Shaping a minibinder against a phage structural component

The site on this phage structural component poses a mixed chemical problem. Aromatic and aliphatic side chains on its strands and loops lie beside acidic groups and an arginine, so a binder has to cover nonpolar surface while accommodating charges of both signs. All structures and binding effects described here are inferred by computation, not measured.

The target sequence, which may be one domain of the protein: MTEDDISPLLEHLAGGQVYPYVAPLTSNGEPSLTPPWVVFSIISDVSSDVLCGQAESRVSVQIDVYSLDIIEARTIRDMALQAVMPLNPANVSKIPGYEPENRYYRASLEFQVVA

The starting 63-residue minibinder: QDLEFFFPYFRDPRVGRVLRRSYKYFKRFFRRRMGGNYSPREFRLYLQRFLRRFLERYLRRNQ

Here is the predicted structure of the unmutated complex.
Amino acid sequence: MTEDDISPLLEHLAGGQVYPYVAPLTSNGEPSLTPPWVVFSIISDVSSDVLCGQAESRVSVQIDVYSLDIIEARTIRDMALQAVMPLNPANVSKIPGYEPENRYYRASLEFQVVA
Amino acid sequence: QDLEFFFPYFRDPRVGRVLRRSYKYFKRFFRRRMGGNYSPREFRLYLQRFLRRFLERYLRRNQ
């Protein structure tokens, strides 16, 4: 599984402001976007490479939605969950978020995929 | 700049293994996004953001 398996499913969200791992940054290291935006990440879980045969890897995917409005962030997160259903997500977690240090509300989604 | 903060996590047997595997995805992404057209400062800024998000997730799930 790569980012190219996930990006097409999400690219319609947040006006197309969807990025893997890190949103575009200014030279000061701050996000250069006007909210909302979405970041998704493939997080490699403990591999099943010790299993017999050609074992499929299990990976975690995290989707973070950033907005100045918590309702908007949560709405886009719920849309993201619907959008990734073709991946057959398992162990879905919605992580409530408020990050005053980052100036933005964050609504996060995490799930596992057999790749 | 503050990458030294993450060094103990890279050395931890459990966190470090997961972190190094996730870092492989970050490196592939960053090279595709930036090509050969980036500075060491840009790499560090993106890496620092990546590591902060990874660590926040890890600590949440292992507490």

The binder contacts the target through helices 2 and 3. Each variant is made from and compared with the current lead, initially the starting design. Substitutions are always in the binder, and target residues are labelled as such.

1. Y25→V, F29→W and R53→Y together are predicted to be strongly deleterious. In the lead, Y25 and F29 of helix 2 both rest against target Y21, while R53 of helix 3 forms a salt bridge with target D64. The variant resizes both aromatics and removes that charge. It cannot be placed reliably on the target, so no substitution can be singled out.

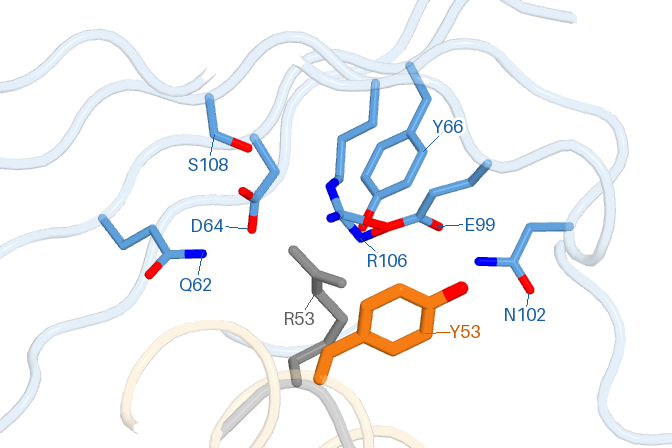
R53→Y, with the old side chain gray, the new one orange, and target residues including D64, Y66 and R106 blue. The close-ups each come from a single predicted structure, whose polar contacts are dashed; the text counts only contacts that most of the models share.

2. Combining R53→Y, R57→F and R60→K gives a large predicted loss. These helix 3 arginines pair with target carboxylates: R53 with D64, R57 with D45 and E110, and R60 with E110. Only the lysine keeps a positive charge. Weaker charge pairing is a plausible cause, though the model offers no dependable complex to inspect.

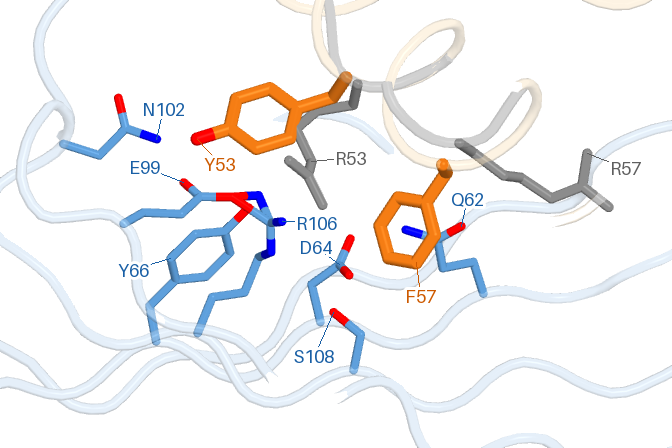
R53→Y and R57→F, shown with target Q62, D64, R106 and S108.

3. R53→K is predicted to be neutral, and the lead stays. Lysine keeps the salt bridge to target D64 and trades contact with target R106 for hydrogen bonds to target S41 and the target Y21 backbone. Elsewhere, F50 and F54 gain packing while R21 and Y25 lose some, so the changes may roughly cancel.

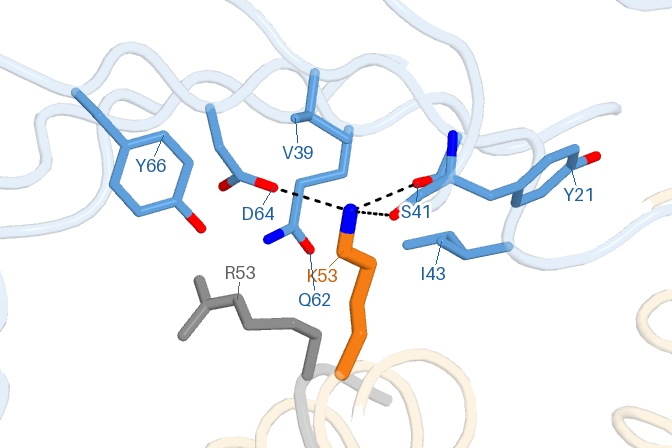
R53→K among target Y21, S41 and D64.

4. L45→I is expected to hurt. Leucine in helix 3 lies against target loop residue G29, whereas isoleucine meets target L25 instead. R49 also loses contact with target P31, although R60 gains a hydrogen bond to target Q62. The two side chains have the same size, so branching closer to the backbone may suit this loop less well.

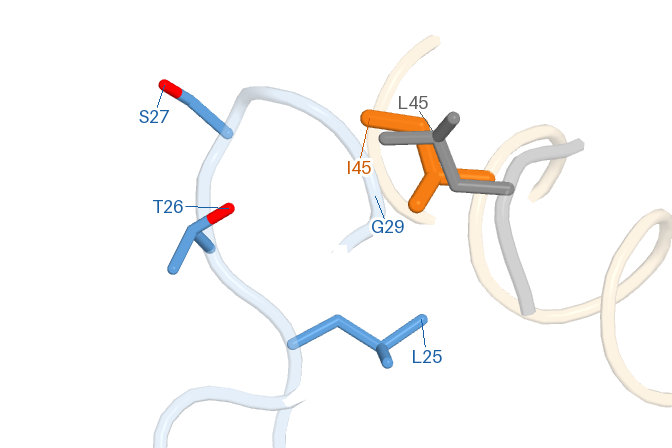
L45→I beside target L25, T26, S27 and G29.

5. R53→V, E56→K and R57→D are predicted to be very harmful as a set. All three original residues make salt bridges, to target D64, R106 and the D45/E110 pair respectively. No trustworthy binding mode emerges. In the old arrangement, K56 and D57 would each face like charges, which probably contributes.

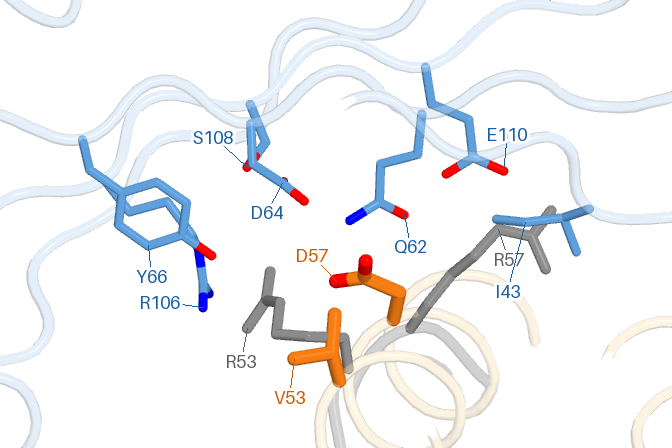
R57→D and R53→V, shown with target I43, D64, R106 and E110.

6. With S22→W, F29→W and Y46→N, the predicted loss is large. In the lead, S22 only grazes target I43 and S44, F29 covers target P20 and Y21, and Y46 lies against target V22 and L25, hydrogen bonding to the latter's backbone. The variant's placement is uncertain. Crowding by the tryptophans and removal of the tyrosine ring are both possible causes.

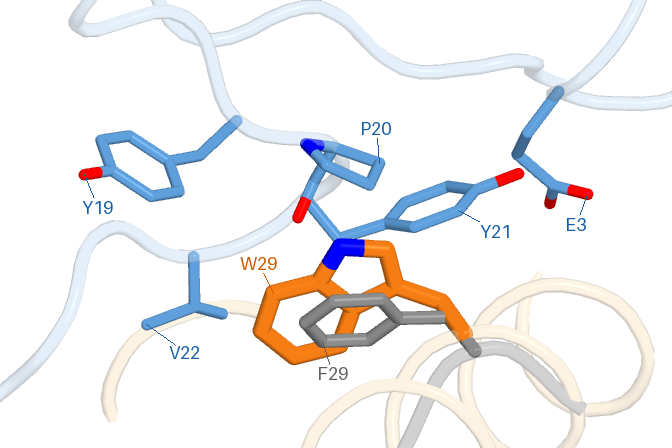
F29→W near target Y19, P20, Y21 and V22.

7. F29→Y, R49→A and R57→V together are predicted to be beneficial, and all three enter the current lead. Y29 keeps the contacts with target P20 and Y21. A49 retains only target V22, giving up other loop contacts and a salt bridge to target E30. V57 sheds arginine's polar bonds but still touches target I43 and Q62. Meanwhile F26 gains target Y21 and V22, and L45 gains target S27. Smaller side chains may let the helices settle more snugly, but the credit belongs to the set.

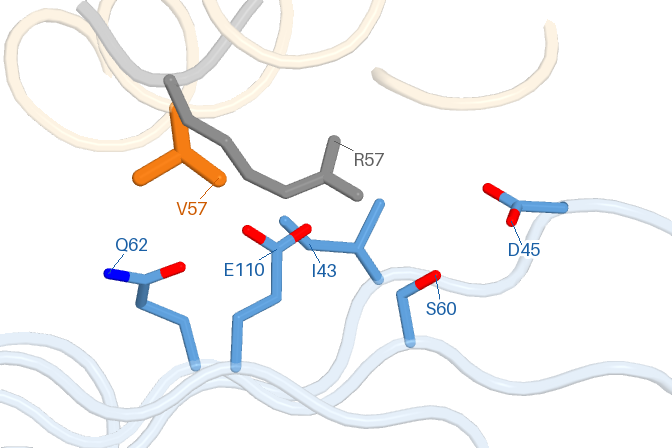
R57→V among target I43, D45, Q62 and E110.

8. R32→H, L45→Q and F54→R are expected to hurt badly. The lead uses R32 for a salt bridge to target D4, L45 to cover target S27 and G29, and F54 to cover target I43. Histidine is mostly uncharged, and the other substitutions put polar groups at packing positions. Any of these could explain why the model finds no convincing complex.

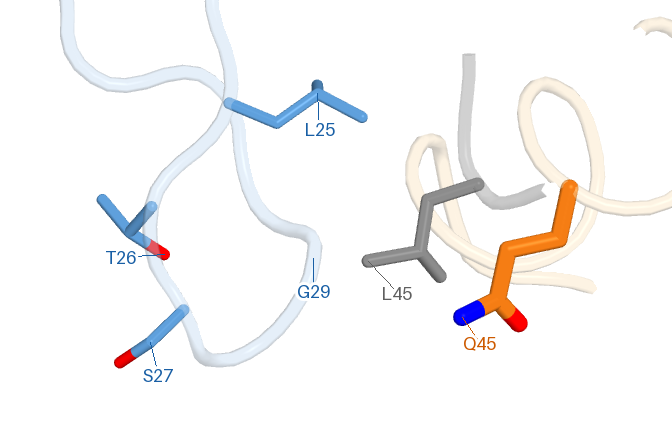
L45→Q beside target L25, S27 and G29.

9. The combination F26→Y, R33→V and R53→E is predicted to be strongly deleterious. In the lead, F26 contacts target Y21 and V22, R33 contacts target Y19 and P24, and R53 bonds to target D64 and S108. Glutamate facing target D64 is an obvious suspect, but the new contacts cannot be established and the other substitutions may matter too.

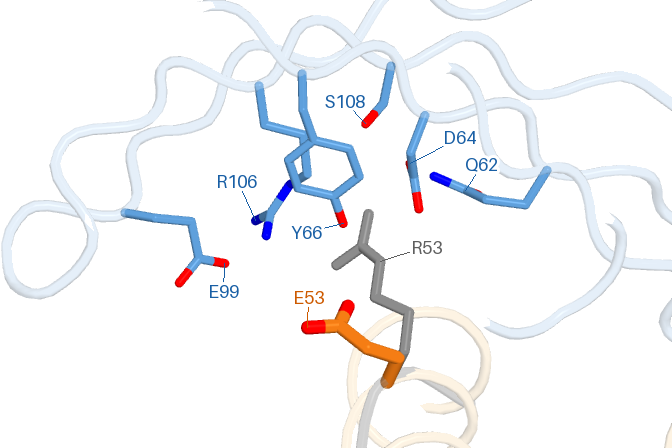
R53→E, shown with target D64, R106 and S108.

10. R41→E is predicted to be harmless, with no gain that would change the lead. Arginine donates a hydrogen bond to the backbone of target S27, while glutamate makes no lasting contact. That bond seems to contribute little, perhaps because water readily replaces it.

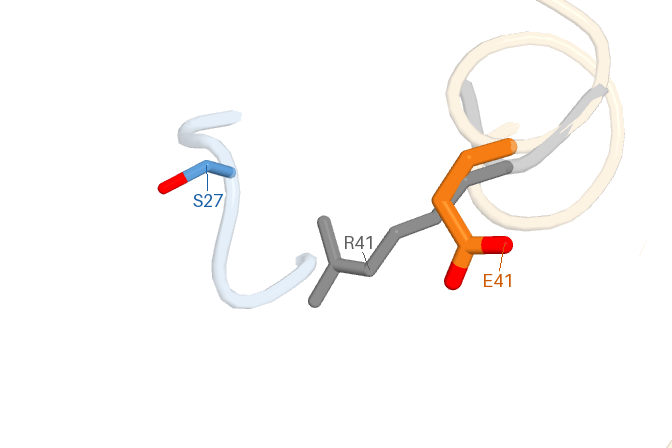
R41→E near target S27.

11. Joining R41→E with Y46→L and R61→L brings a large predicted loss. L46 still touches target P24 and L25 but loses target V22 and the backbone hydrogen bond. L61 lies against target I43, S60 and E110, without arginine's salt bridges or hydrogen bond. The binder also shifts on the target. Since R41→E is neutral alone, suspicion falls on one or both leucines.

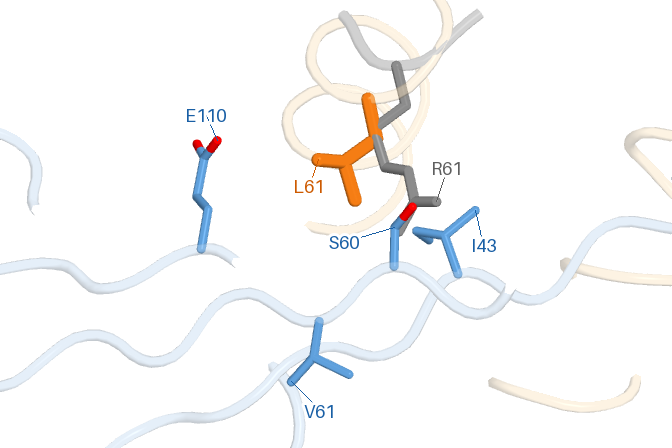
R61→L among target I43, S60, V61 and E110.

12. E42→I is expected to help, and it joins the current lead. Glutamate at this helix 3 position has no stable partner, whereas isoleucine rests against target S27. On helix 2, V18 gains target S44, and S22 gains packing and a hydrogen bond with target Y21. These additions apparently outweigh the loss of the salt bridges from R28 and R32 to target E3 and D4, and of Y29's contact with target Y21.

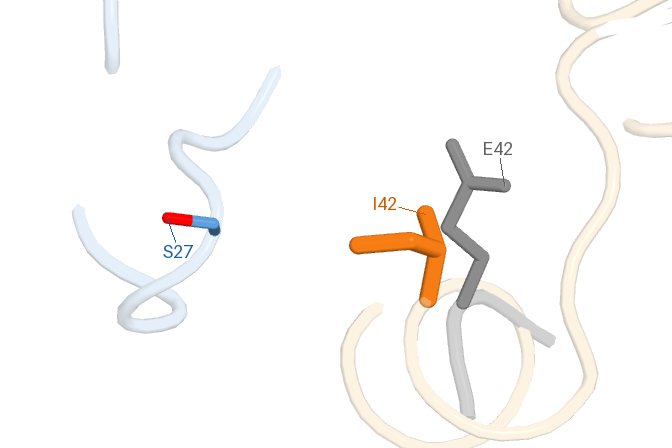
E42→I near target S27.

13. R53→K, made on the new lead, is predicted to be deleterious. Lysine keeps target D64 and picks up target Y21 and Y66, but loses the hydrogen bond to target S108 while staying near the positive target R106. Y25 and F26 both lose their packing with target Y21. The same substitution is neutral in variant 3, so its cost seems to depend on the surrounding interface.

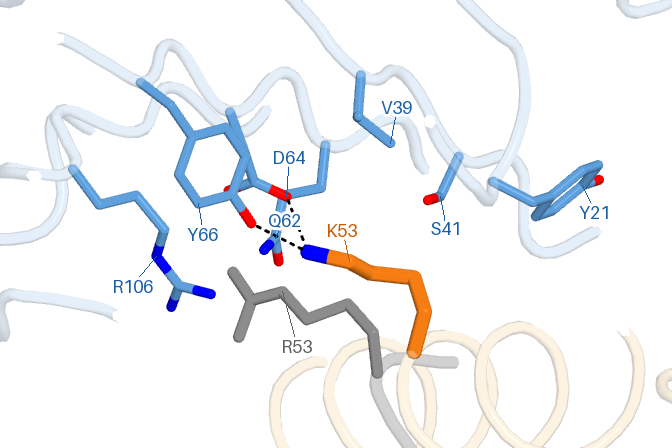
R53→K among target Y21, D64, Y66 and R106.

14. R21→K, R33→L and M34→N are predicted to be very harmful together. Their own contacts hardly explain it: position 21 still just brushes target S44, position 33 still meets target P24, and position 34 has no steady partner either way. The effect may be indirect, since S22 loses its hydrogen bond to target Y21 and Y25 loses target D4 and P20.

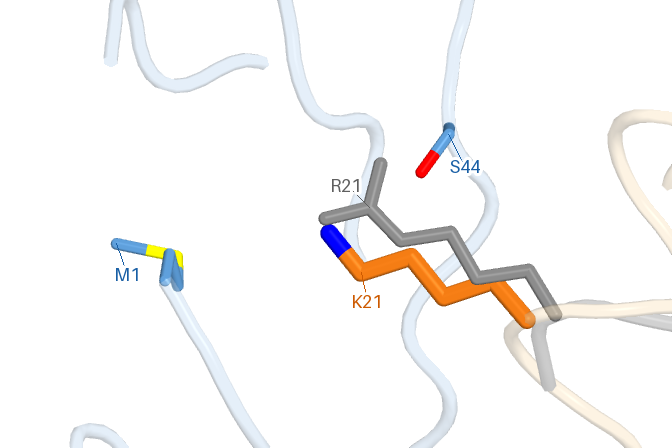
R21→K near target M1 and S44.

15. R21→K alone gives a predicted loss. Lysine sits more fully against target S44 than arginine does, but V18 loses that residue and S22 loses target Y21. Gains elsewhere, including R28's salt bridge to target E3, apparently do not compensate. The loss is smaller than in variant 14, suggesting that the substitutions at 33 or 34 add harm there.

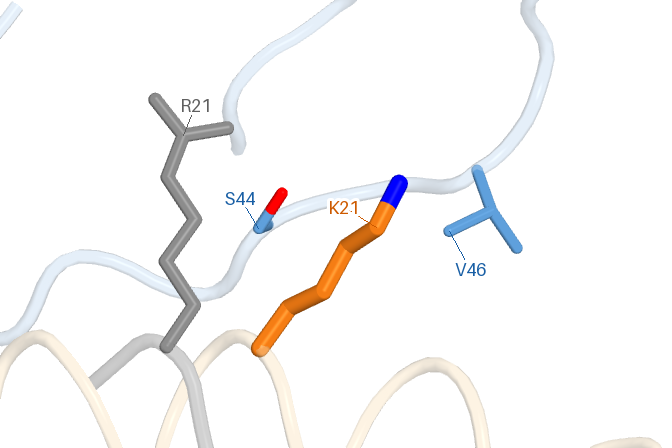
R21→K near target S44 and V46.

16. V57→A is expected to hurt severely. Valine spans target I43 and Q62, while alanine reaches only the former. S22 and Y25 also lose hydrogen bonds to target Y21 and D4, even as R28 and R32 regain their salt bridges. Alanine generally favors helices, so the likelier problem is too little bulk against the target's strands.

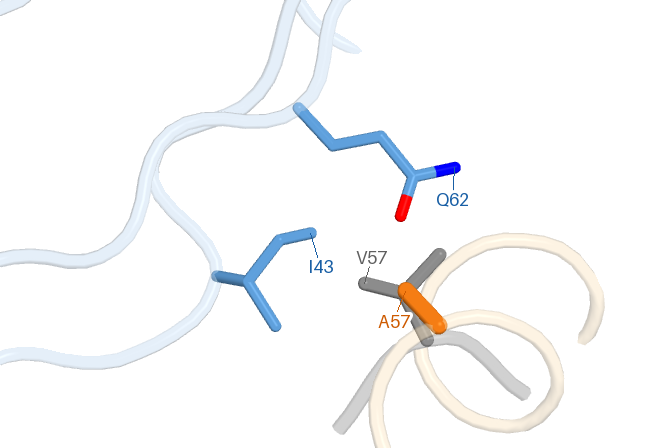
V57→A beside target I43 and Q62.

17. R33→M is predicted to be strongly deleterious. Arginine lies against target P24, whereas methionine holds no consistent contact. The binder moves, and V18 and S22 lose target S44 and Y21 respectively. R33 has no salt bridge to the target, so its contacts do not fully explain a loss this large, but it may help position helix 2.

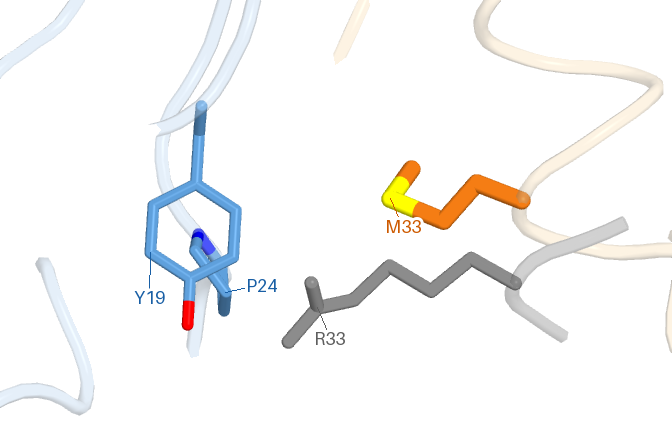
R33→M near target Y19 and P24.

18. For R61→A, the predicted loss is large. Arginine pairs with and lies against target E110, and it hydrogen bonds to target S60 and the target V61 backbone. Alanine scarcely reaches this patch, and F26 and R53 lose packing as well. Leucine also appears here in a strongly disfavored set, variant 11, consistent with a need for both reach and polar bonding.

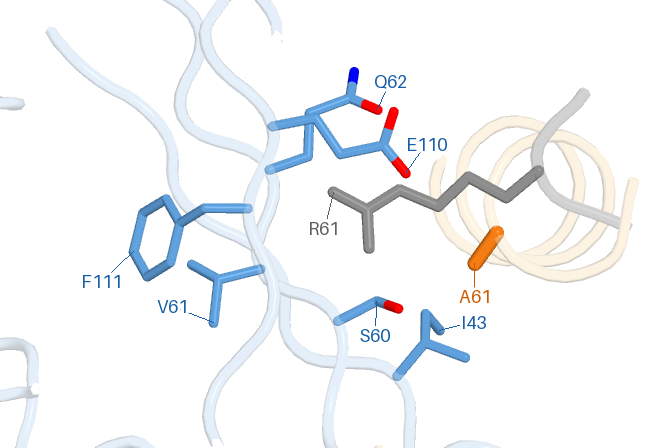
R61→A among target S60, V61, Q62 and E110.

The best design overall is variant 12, which carries F29→Y, E42→I, R49→A and R57→V. It shows a large predicted gain over the start, and its interface is modelled with confidence.

Its sequence: QDLEFFFPYFRDPRVGRVLRRSYKYFKRYFRRRMGGNYSPRIFRLYLQAFLRRFLEVYLRRNQ

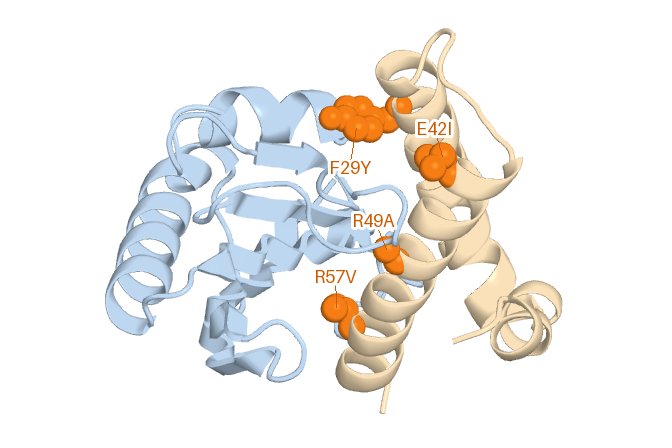
The final complex, with the target pale blue, the binder pale orange and the side chains that differ from the start as orange spheres.

The predictions favor a binder that covers the target's P20 to L25 stretch with aromatic side chains, here Y25, F26, Y29, Y46 and F50, while the small S22 hydrogen bonds to target Y21. Beside target S27 and G29 they favor aliphatic residues, with isoleucine at 42 and leucine at 45. Alanine suffices at 49, at least alongside the other substitutions of variant 7, but position 57 does much better with valine than alanine against target I43 and Q62.

Charge is favored selectively. The preferred residues are arginine at 61 for target E110, arginine at 53 for target D64 and, for less clear reasons, arginine at 21 and 33. The hydrogen bond from R41 and the salt bridges to target E3 and D4 appear dispensable. The predictions argue against truncating 57 or 61, treating lysine as a free replacement for arginine, or loosening helix 2 from target Y21. Acidic residues facing the target's carboxylates also look unfavorable, though that evidence comes only from combined substitutions.